# Reading a Binder's Grip on Mitochondrial Thioredoxin

The binder covers a continuous patch of its target: a tryptophan-bearing loop beside the active site, a short helix with a negatively charged residue near each end, the glycine-containing loop that follows, and the edge of a neighboring strand. The target is mitochondrial thioredoxin from Bilateria, a small protein that reduces disulfide bonds in other proteins. The binder is a minibinder of 73 residues.

Target sequence: MTSRLLCNLGMRYFSQSPTVSTKISRHVLKRNIQTTWSARDIFTVQDEKDFQDKVVGSKRPVVVEFHATWCGPCKMLMPRMEKQMVNYNDKVDMAKVDIDELPDVAMEYNVGAVPSVLLIKDGKVLDKFVGLKDEDQIDTFLTNAAKQ

Starting binder sequence: DRKREIREKMYNIIAEHPKVMERAEREVERRGGASDEEELEIMLDAVRKNKDSDYVIDYKLMKYMFDKWKAAQ

Predicted structure:
């Protein structure tokens, strides 16, 4: 309970402001550490290390959407996924991976088509779908993700 | 080894798409067989020629994997 709240809420936590500069410095360091880790429920993967840190190393189930800029159905799926994620973001994170920017990640997970969405927890693929899905199909997928 | 690993991944991806795999297999049969490199080239071509709205297989990714296969020891 406590650690998850700190990760999620570091911004509004009242580092109420003990006015002494030294105390402020310690509060800032504490918040910086928390802010760095807890800033997002939906994020874009920047490189392979970022994928390892935020997806493979995550304690929560992560829904990973593989997409590409030329992919029309991806442009339709992504906003649907993000909209539905609002109902599950207390339990599930979402990672976005551009397959052309991170081809080695796609290769490792045997992803050759876009859009593809994987459910990953503890570095293991637990569920997958390929292609455009409607809101009901996405909700079913995310309900499963939230149970992990 | 690295070459075998890459080839297996390309195969696993294509195997999920029977129409593309069937086209590739038909071309290998038409030629009377193929080397490993020729088979991968045939698979690449089958992906490129699959025009149906292909959010199924990313040709650019398959080409990237093929180039890695060629460069690997």
């Amino acid at each position: 309970m406590t650690s998850r709240l700190l990760c999620n809420l570091g911004m509004r936590y009242f580092s109420q402001s003990p006015t002494v500069s030294t105390k402020i410095s310690r509060h800032v360091l504490k918040r910086n550490i928390q802010t760095t880790w807890s800033a997002r429920d939906i994020f874009t993967v920047q490189d392979e290390k970022d994928f390892q840190d935020k997806v493979v190393g995550s304690k929560r189930p992560v829904v990973v959407e593989f997409h590409a800029t030329w992919c029309g159905p991806c442009k339709m799926l992504m906003p649907r996924m993000e909209k539905q994620m609002v109902n599950y973001n207390d339990k599930v994170d979402m990672a976005k991976v551009d397959i052309d920017e991170l081809p080695d990640v796609a290769m490792e997970y045997n992803v050759g088509a876009v859009p593809s969405v994987l459910l990953i927890k503890d570095g293991k693929v637990l569920d997958k779908f390929v292609g455009l899905k409607d809101e009901d199909q996405i909700d079913t997928f995310l309900t499963n993700a939230a149970k992990q | 080894d690295r070459k075998r690993e890459i080839r297996e991944k390309m195969y696993n991806i294509i195997a999920e798409h029977p129409k593309v795999m069937e086209r590739a297999e038909r071309e290998v049969e038409r030629r009377g067989g193929a080397s490993d490199e020729e088979e991968l080239e045939i698979m690449l071509d089958a992906v490129r020629k699959n025009k149906d709205s292909d959010y199924v297989i990313d040709y650019k990714l398959m080409k990237y994997m093929f180039d890695k296969w060629k460069a690997a020891q």

On the target, W70, I99 and D100 lie in loops, P103 to Y109 in the helix, N110 to P115 in the next loop, K128 and V130 in strands, and G131 and L132 just beyond. The binder meets them with helix 1, helix 4 and the loop before helix 4.

Structures and binding changes alike are computed, not measured. Each trial edits the working design. If the variant is predicted to bind better, it becomes the working design; otherwise all its edits are dropped.

## The W70 loop and the helices beside it

Take three edits together: E to Q at position 16, D to M at position 58 and L to F at position 61. In the binder, E16 forms a salt bridge with the target's K128. D58 lies against W70, shares a backbone-to-backbone hydrogen bond with G112, and sits near D100, which has the same charge. L61 rests on P103. Could these edits give the binder a tighter hold on the target?

No, a much looser hold is predicted. The variant's placement is too uncertain for new contacts to be read. One likely cost is the charge lost at position 16, since neutral Q cannot form a salt bridge with K128, but the three edits cannot be separated.

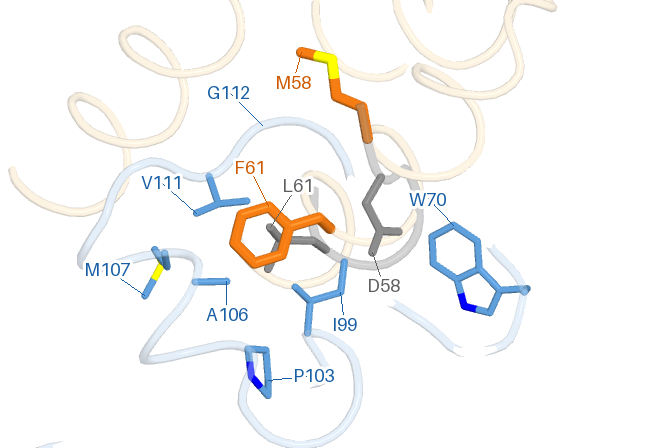
Close-up of L61F and D58M near the target's W70, P103, A106 and G112, with the old side chains gray, the new ones orange and the target's residues blue. Only one of the repeated predictions is pictured each time, with dashes for its possible hydrogen bonds; the discussion ignores those that don't recur across predictions.

Now consider I to V at position 57, D to N at position 58, K to R at position 60 and K to S at position 68. Binder residue I57 only grazes the target's G112 and A113, and D58 has the contacts just described. K60 lies along D100, while K68 forms a salt bridge with D104 and touches M107. Is this variant better, worse or a tie?

Worse, by prediction. Again the modelled pose is not dependable enough to show what replaces the old contacts. The loss of K68's positive charge opposite D104 may contribute, though nothing here isolates it.

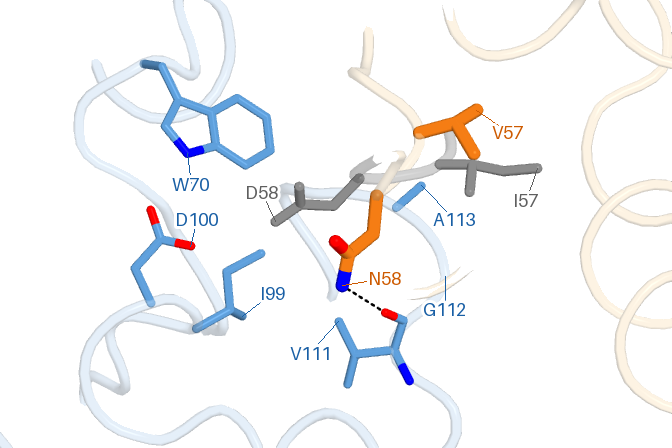
Close-up of D58N and I57V, with the target's W70, D100, G112 and A113 drawn.

The next trial combines K to G at position 9, V to H at position 56 and D to F at position 58. The binder's K9 reaches the target's helix end, with a side-chain hydrogen bond to the backbone of M107 and E108 and contact with M107. V56 makes only slight contact with G112, A113 and V114, and D58 is as before. What happens to affinity for the target when these edits are introduced?

Predicted affinity falls sharply. No trustworthy arrangement emerges for the new residues. Glycine has no side chain with which to replace K9's hydrogen bond, a plausible part of the loss.

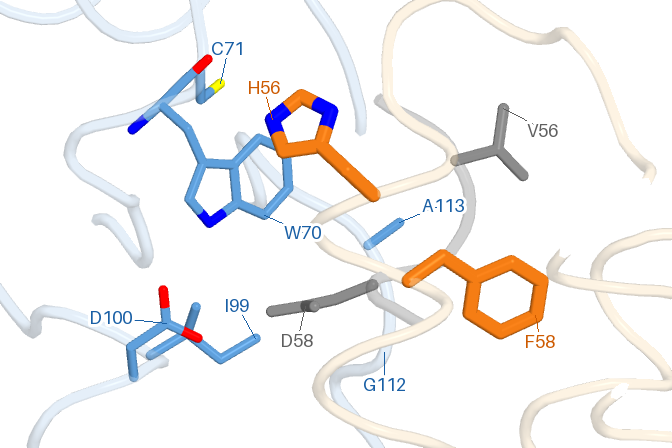
Close-up of D58F and V56H, the variant laid onto the earlier design's pose, with the target's W70, D100, G112 and A113 drawn.

## The rim from L132 to V130

A single edit comes next: D to G at position 54, in the binder's loop. D54 has no steady contact with the target. Could the edit give a tighter hold?

Yes, a tighter hold is predicted. G54 now shares a backbone-to-backbone hydrogen bond with the target's L132, which probably accounts for some of the gain. The working design now carries D54G.

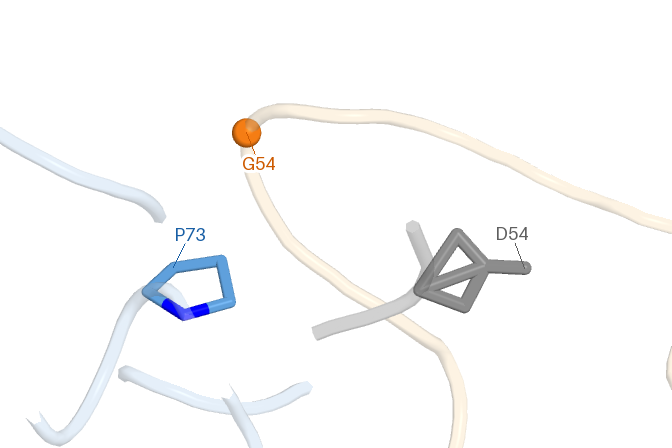
Close-up of D54G, the old binder laid onto the new pose, with the target's P73 drawn.

What about H to F at position 17, at the end of the binder's helix 1? H17 sits at the margin of the interface, just reaching the target's A113 and V130. Better, worse or a tie?

Far worse, the model predicts. F17 does settle against A113, but the binder's I13 loses its contact with V111. That exchange alone does not explain so large a fall.

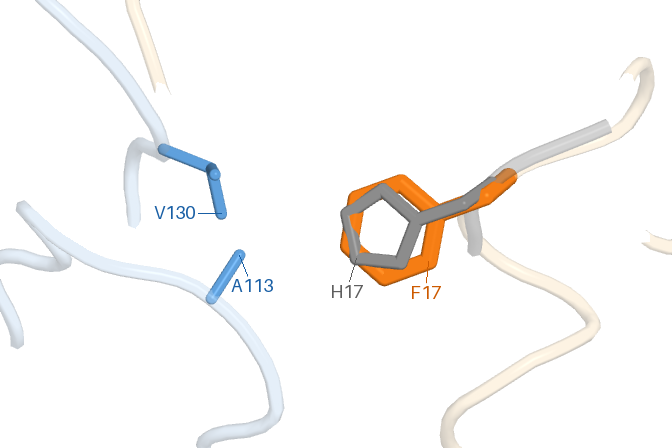
Close-up of H17F, with the target's A113 and V130 drawn.

## The helix end at E108 and the face at P103

Four edits arrive together: K to R at position 9, A to F at position 24, D to S at position 52 and D to S at position 58. K9 still holds the backbone of the target's M107 and E108. A24 and D52 have no steady target contact. D58 touches W70 and I99, keeps its backbone hydrogen bond with G112, and remains near the like-charged D100. What happens to affinity?

Predicted affinity rises by a large margin. R9 keeps K9's contacts and adds a salt bridge with E108 and a hydrogen bond to N110. S58 retains W70 and the G112 bond but gives up I99, while F24 and S52 still make no steady contact. The better-matched charges, with a new attraction at E108 and a repulsion removed at D100, may well help, but no single edit can take the credit. All four join the working design.

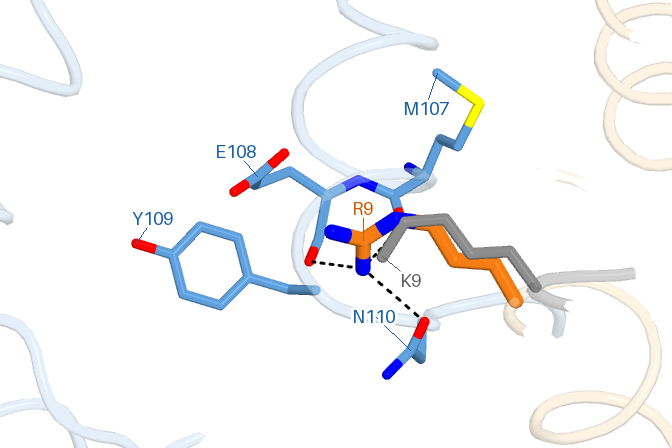
Close-up of K9R, with the target's M107, E108, Y109 and N110 drawn.

Next, L to A at position 61. In the working design this helix 4 residue lies against the target's P103 and A106. Could a smaller side chain here give a tighter hold?

No, a much looser hold is predicted. A61 has only slight contact with I99 and G112, and the binder's I13 loses V111. With a single edit, the cause is easier to place: alanine is probably too small to fill the nonpolar space that leucine occupies.

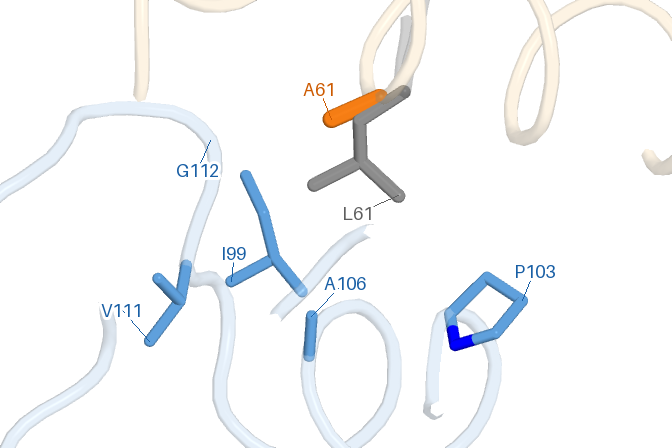
Close-up of L61A, with the target's I99, P103, A106 and G112 drawn.

## Charges around the edge

The next variant has E to D at position 16, G to E at position 54 and M to L at position 65. E16 is paired with the target's K128, G54 with the backbone of L132, and M65 touches M107. Which tag fits: better, worse or a tie?

Far worse, by prediction. D16 no longer reaches K128 steadily. E54 keeps the backbone bond with L132, so that bond does not depend on glycine, and L65 still meets M107. Elsewhere in the binder, Y64 gains contact with M107, but R9 loses its contacts with E108, including the salt bridge. Losing both charge pairs is a likely reason; aspartate's side chain is shorter than glutamate's.

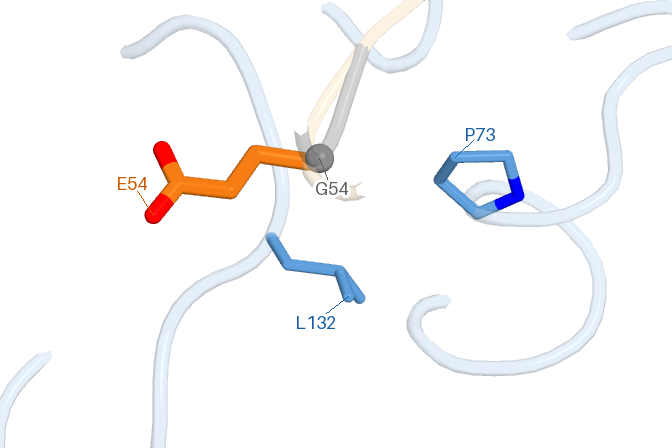
Close-up of G54E, with the target's P73 and L132 drawn.

Another trial brings R to K at position 2, H to N at position 17 and K to N at position 60. R2 just reaches the target's M107, H17 makes slight contact with A113 and V130, and K60 lies along D100. What happens to affinity?

Affinity is predicted to fall. K2 and N17 have no steady target contact, and N60 only skims W70 and D100. Asparagine is shorter than lysine and uncharged, so a weaker attraction to D100 is one plausible cause among three edits.

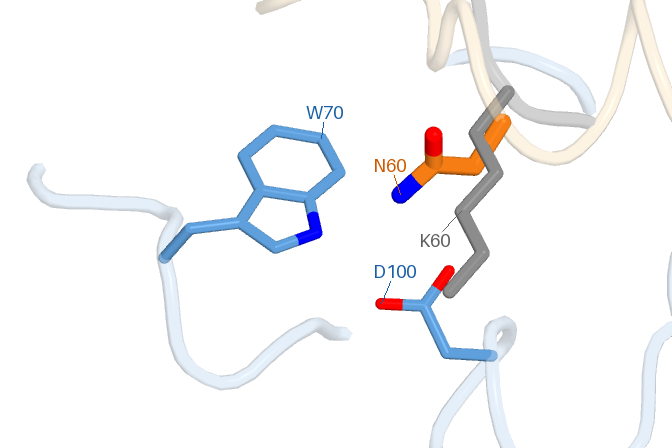
Close-up of K60N, with the target's W70 and D100 drawn.

Consider R to K at position 2, R to E at position 9 and Y to N at position 64. R2 is marginal, as before. R9 carries the salt bridge with the target's E108 and the hydrogen bonds around it. Y64 touches P103 and D104 and makes a hydrogen bond to D104. Could this combination hold the target more tightly?

No, the predicted hold is much looser, and the variant's contacts remain unresolved. Placing E at position 9 would probably set one negative charge against another at E108, though the edit at position 64 may matter too.

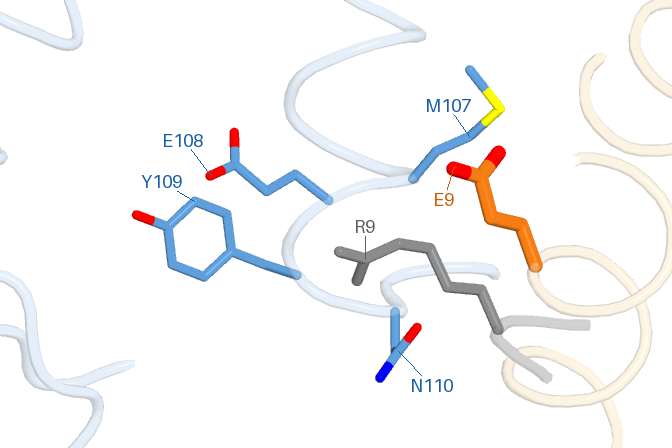
Close-up of R9E, with the target's M107, E108, Y109 and N110 drawn.

## The A113 and V130 patch

Y to M at position 55 is tried alone. The binder's Y55 lies against the target's A113 and V130. Better, worse or a tie?

Far worse, as modelled. M55 keeps V130 but not A113, even though the binder's I57 moves into contact with A113. Methionine is nonpolar but lacks an aromatic ring, and the loss of that broad, flat surface may be what hurts.

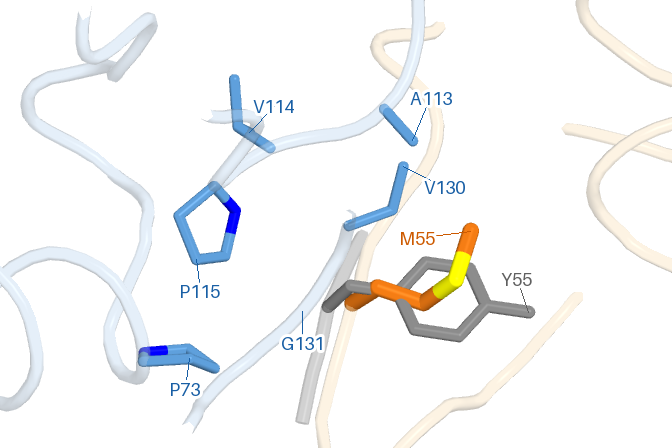
Close-up of Y55M, with the target's A113, V114, V130 and G131 drawn.

The same position can test a polar residue: Y to N at position 55, again replacing a ring that touches A113 and V130. What happens to affinity?

Predicted affinity drops steeply. N55 keeps only V130, and the binder's G54 loses its backbone bond with L132. Asparagine is small and polar as well as lacking the ring, so it is probably a poor match for this nonpolar patch.

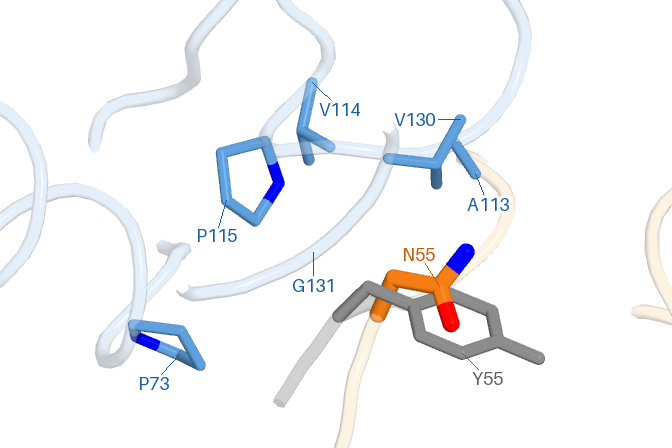
Close-up of Y55N, with the target's A113, V114, V130 and G131 drawn.

## Along helix 1 and helix 4

Four edits now span both helices: R to Q at position 9, E to D at position 16, Y to F at position 64 and M to L at position 65. The old residues meet, in turn, the target's M107, E108 and N110; K128; P103 and D104; and M107. Could the variant hold more tightly?

No, the prediction is a much looser hold, without a pose clear enough to interpret. Q9 has no positive charge to offer E108, which may be one of several losses.

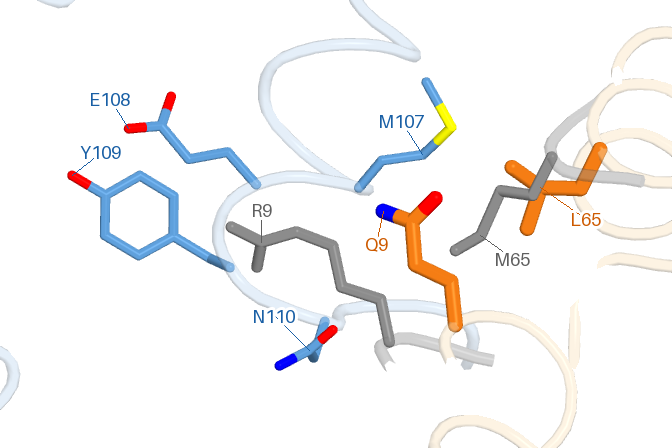
Close-up of R9Q and M65L, with the target's M107, E108, Y109 and N110 drawn.

Then come N to R at position 12, I to L at position 13 and K to A at position 60. N12 only brushes the target's N110, I13 nestles against N110, V111 and G112, and K60 lies along D100. Better, worse or a tie?

Far worse, by prediction, with the new contacts left uncertain. Alanine at position 60 removes a positive charge near D100, a possible contributor that cannot be separated from the helix 1 edits.

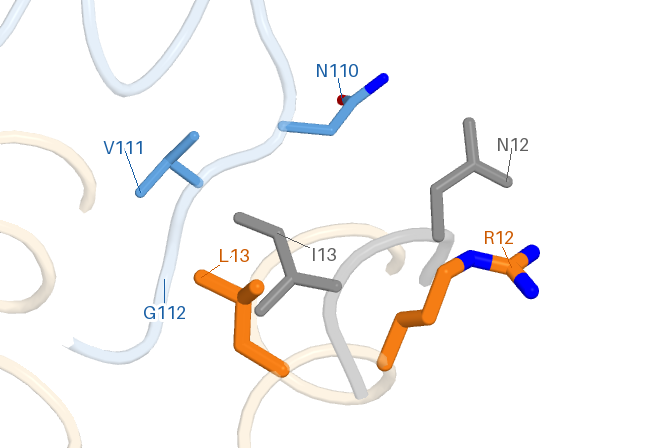
Close-up of I13L and N12R, with the target's N110, V111 and G112 drawn.

## From V130 back to W70

H to F at position 17 returns, now with S to T at position 35 and N to H at position 50. H17 still has only marginal contact with the target's A113 and V130, and S35 and N50 have no steady contact. What happens to affinity this time?

Predicted affinity rises. F17 now rests on both A113 and V130, while T35 and H50 still lack steady contact. A nonpolar ring suits those nonpolar neighbors, yet the same edit fared far worse alone in an earlier working design, where it reached only A113. Its value seems to depend on its surroundings or its companion edits. All three edits are carried forward.

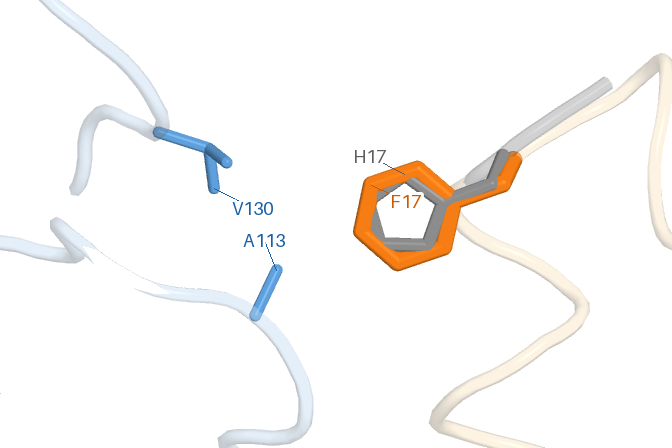
Close-up of H17F, with the target's A113 and V130 drawn.

Could S to W at position 58 tighten the hold? The binder's S58 touches the target's W70 and shares the backbone hydrogen bond with G112.

No, a much looser hold is predicted, despite added contact. W58 keeps S58's contacts and also reaches I99, P103 and A106. But the binder's Y64 loses its contact with P103 and D104, and R9 loses its hydrogen bond to N110. The bulky ring probably crowds out neighbors that were already doing useful work.

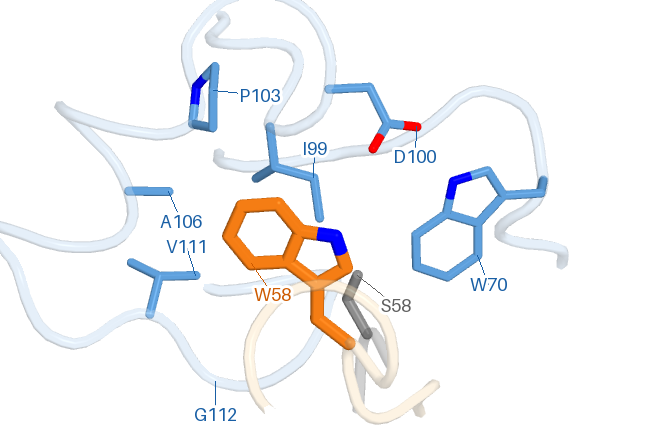
Close-up of S58W, with the target's W70, I99, P103 and A106 drawn.

Finally for this stretch, take R to E at position 9, F to I at position 17 and V to A at position 56. R9 holds the target's M107, E108 and N110, F17 covers A113 and V130, and V56 touches W70 and shares a backbone-to-backbone hydrogen bond with V114. Is the variant better, worse or a tie?

Far worse, the model predicts. E9 makes only slight contact with M107 and N110, and I17 has no steady contact. A56 keeps both of V56's interactions. The binder's Y55, S58 and K60 gain contacts with G131 or D100, but I13 loses N110 and G54 loses its bond with L132. Negative E9 near negative E108 is a likely part of the problem.

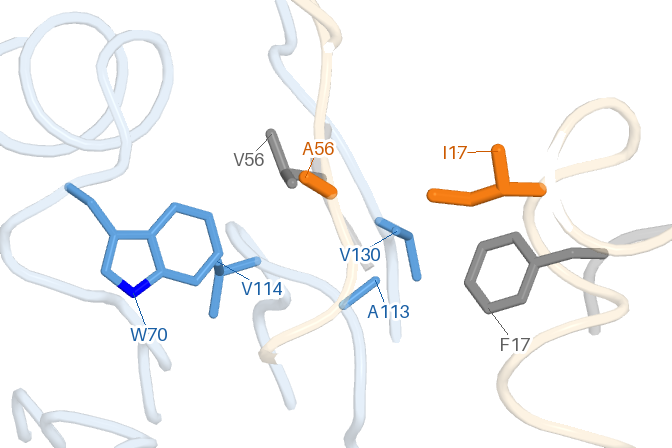
Close-up of V56A and F17I, with the target's W70, A113, V114 and V130 drawn.

## The design that stands

The overall best is the working design that carries D54G, then K9R, A24F, D52S and D58S, then H17F, S35T and N50H. It is predicted to bind far better than the start.

Final binder sequence: DRKREIRERMYNIIAEFPKVMERFEREVERRGGATDEEELEIMLDAVRKHKSSGYVISYKLMKYMFDKWKAAQ

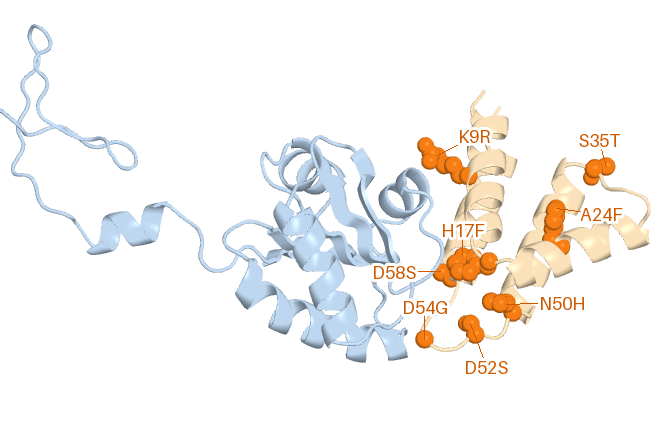
The whole final complex, with the target pale blue, the binder pale orange and the side chains that differ from the start shown as orange spheres.

## What this target wants from a binder

The predictions favor a long, positively charged side chain at position 9, where R reaches M107, E108 and N110. G, Q and E all appear in losing combinations, and E also brings like charge toward E108. They also favor keeping E16 opposite K128 and K68 opposite D104. Replacements there always came with other edits, so the warning against Q or D at position 16, or S at position 68, is tentative.

The clearest lessons come from edits made alone. Position 55 wants an aromatic ring beside V130, as both M and N are predicted to be far worse. Position 61 wants a nonpolar side chain large enough to cover P103, which A is not. Position 58 suits a small residue such as S, which touches W70 and leaves room for Y64; W is best avoided.

Other preferences are less certain. F17 is favored on A113 and V130 only in the later setting. G54 is favored over D, and its backbone bond with L132 seems worth protecting. I13, Y64 and M65 are best left in place, since the variants that changed them all lost, though never through those edits alone. The broader advice is to match charge at the edges, fill the nonpolar center without crowding it, and judge a new contact by what it displaces.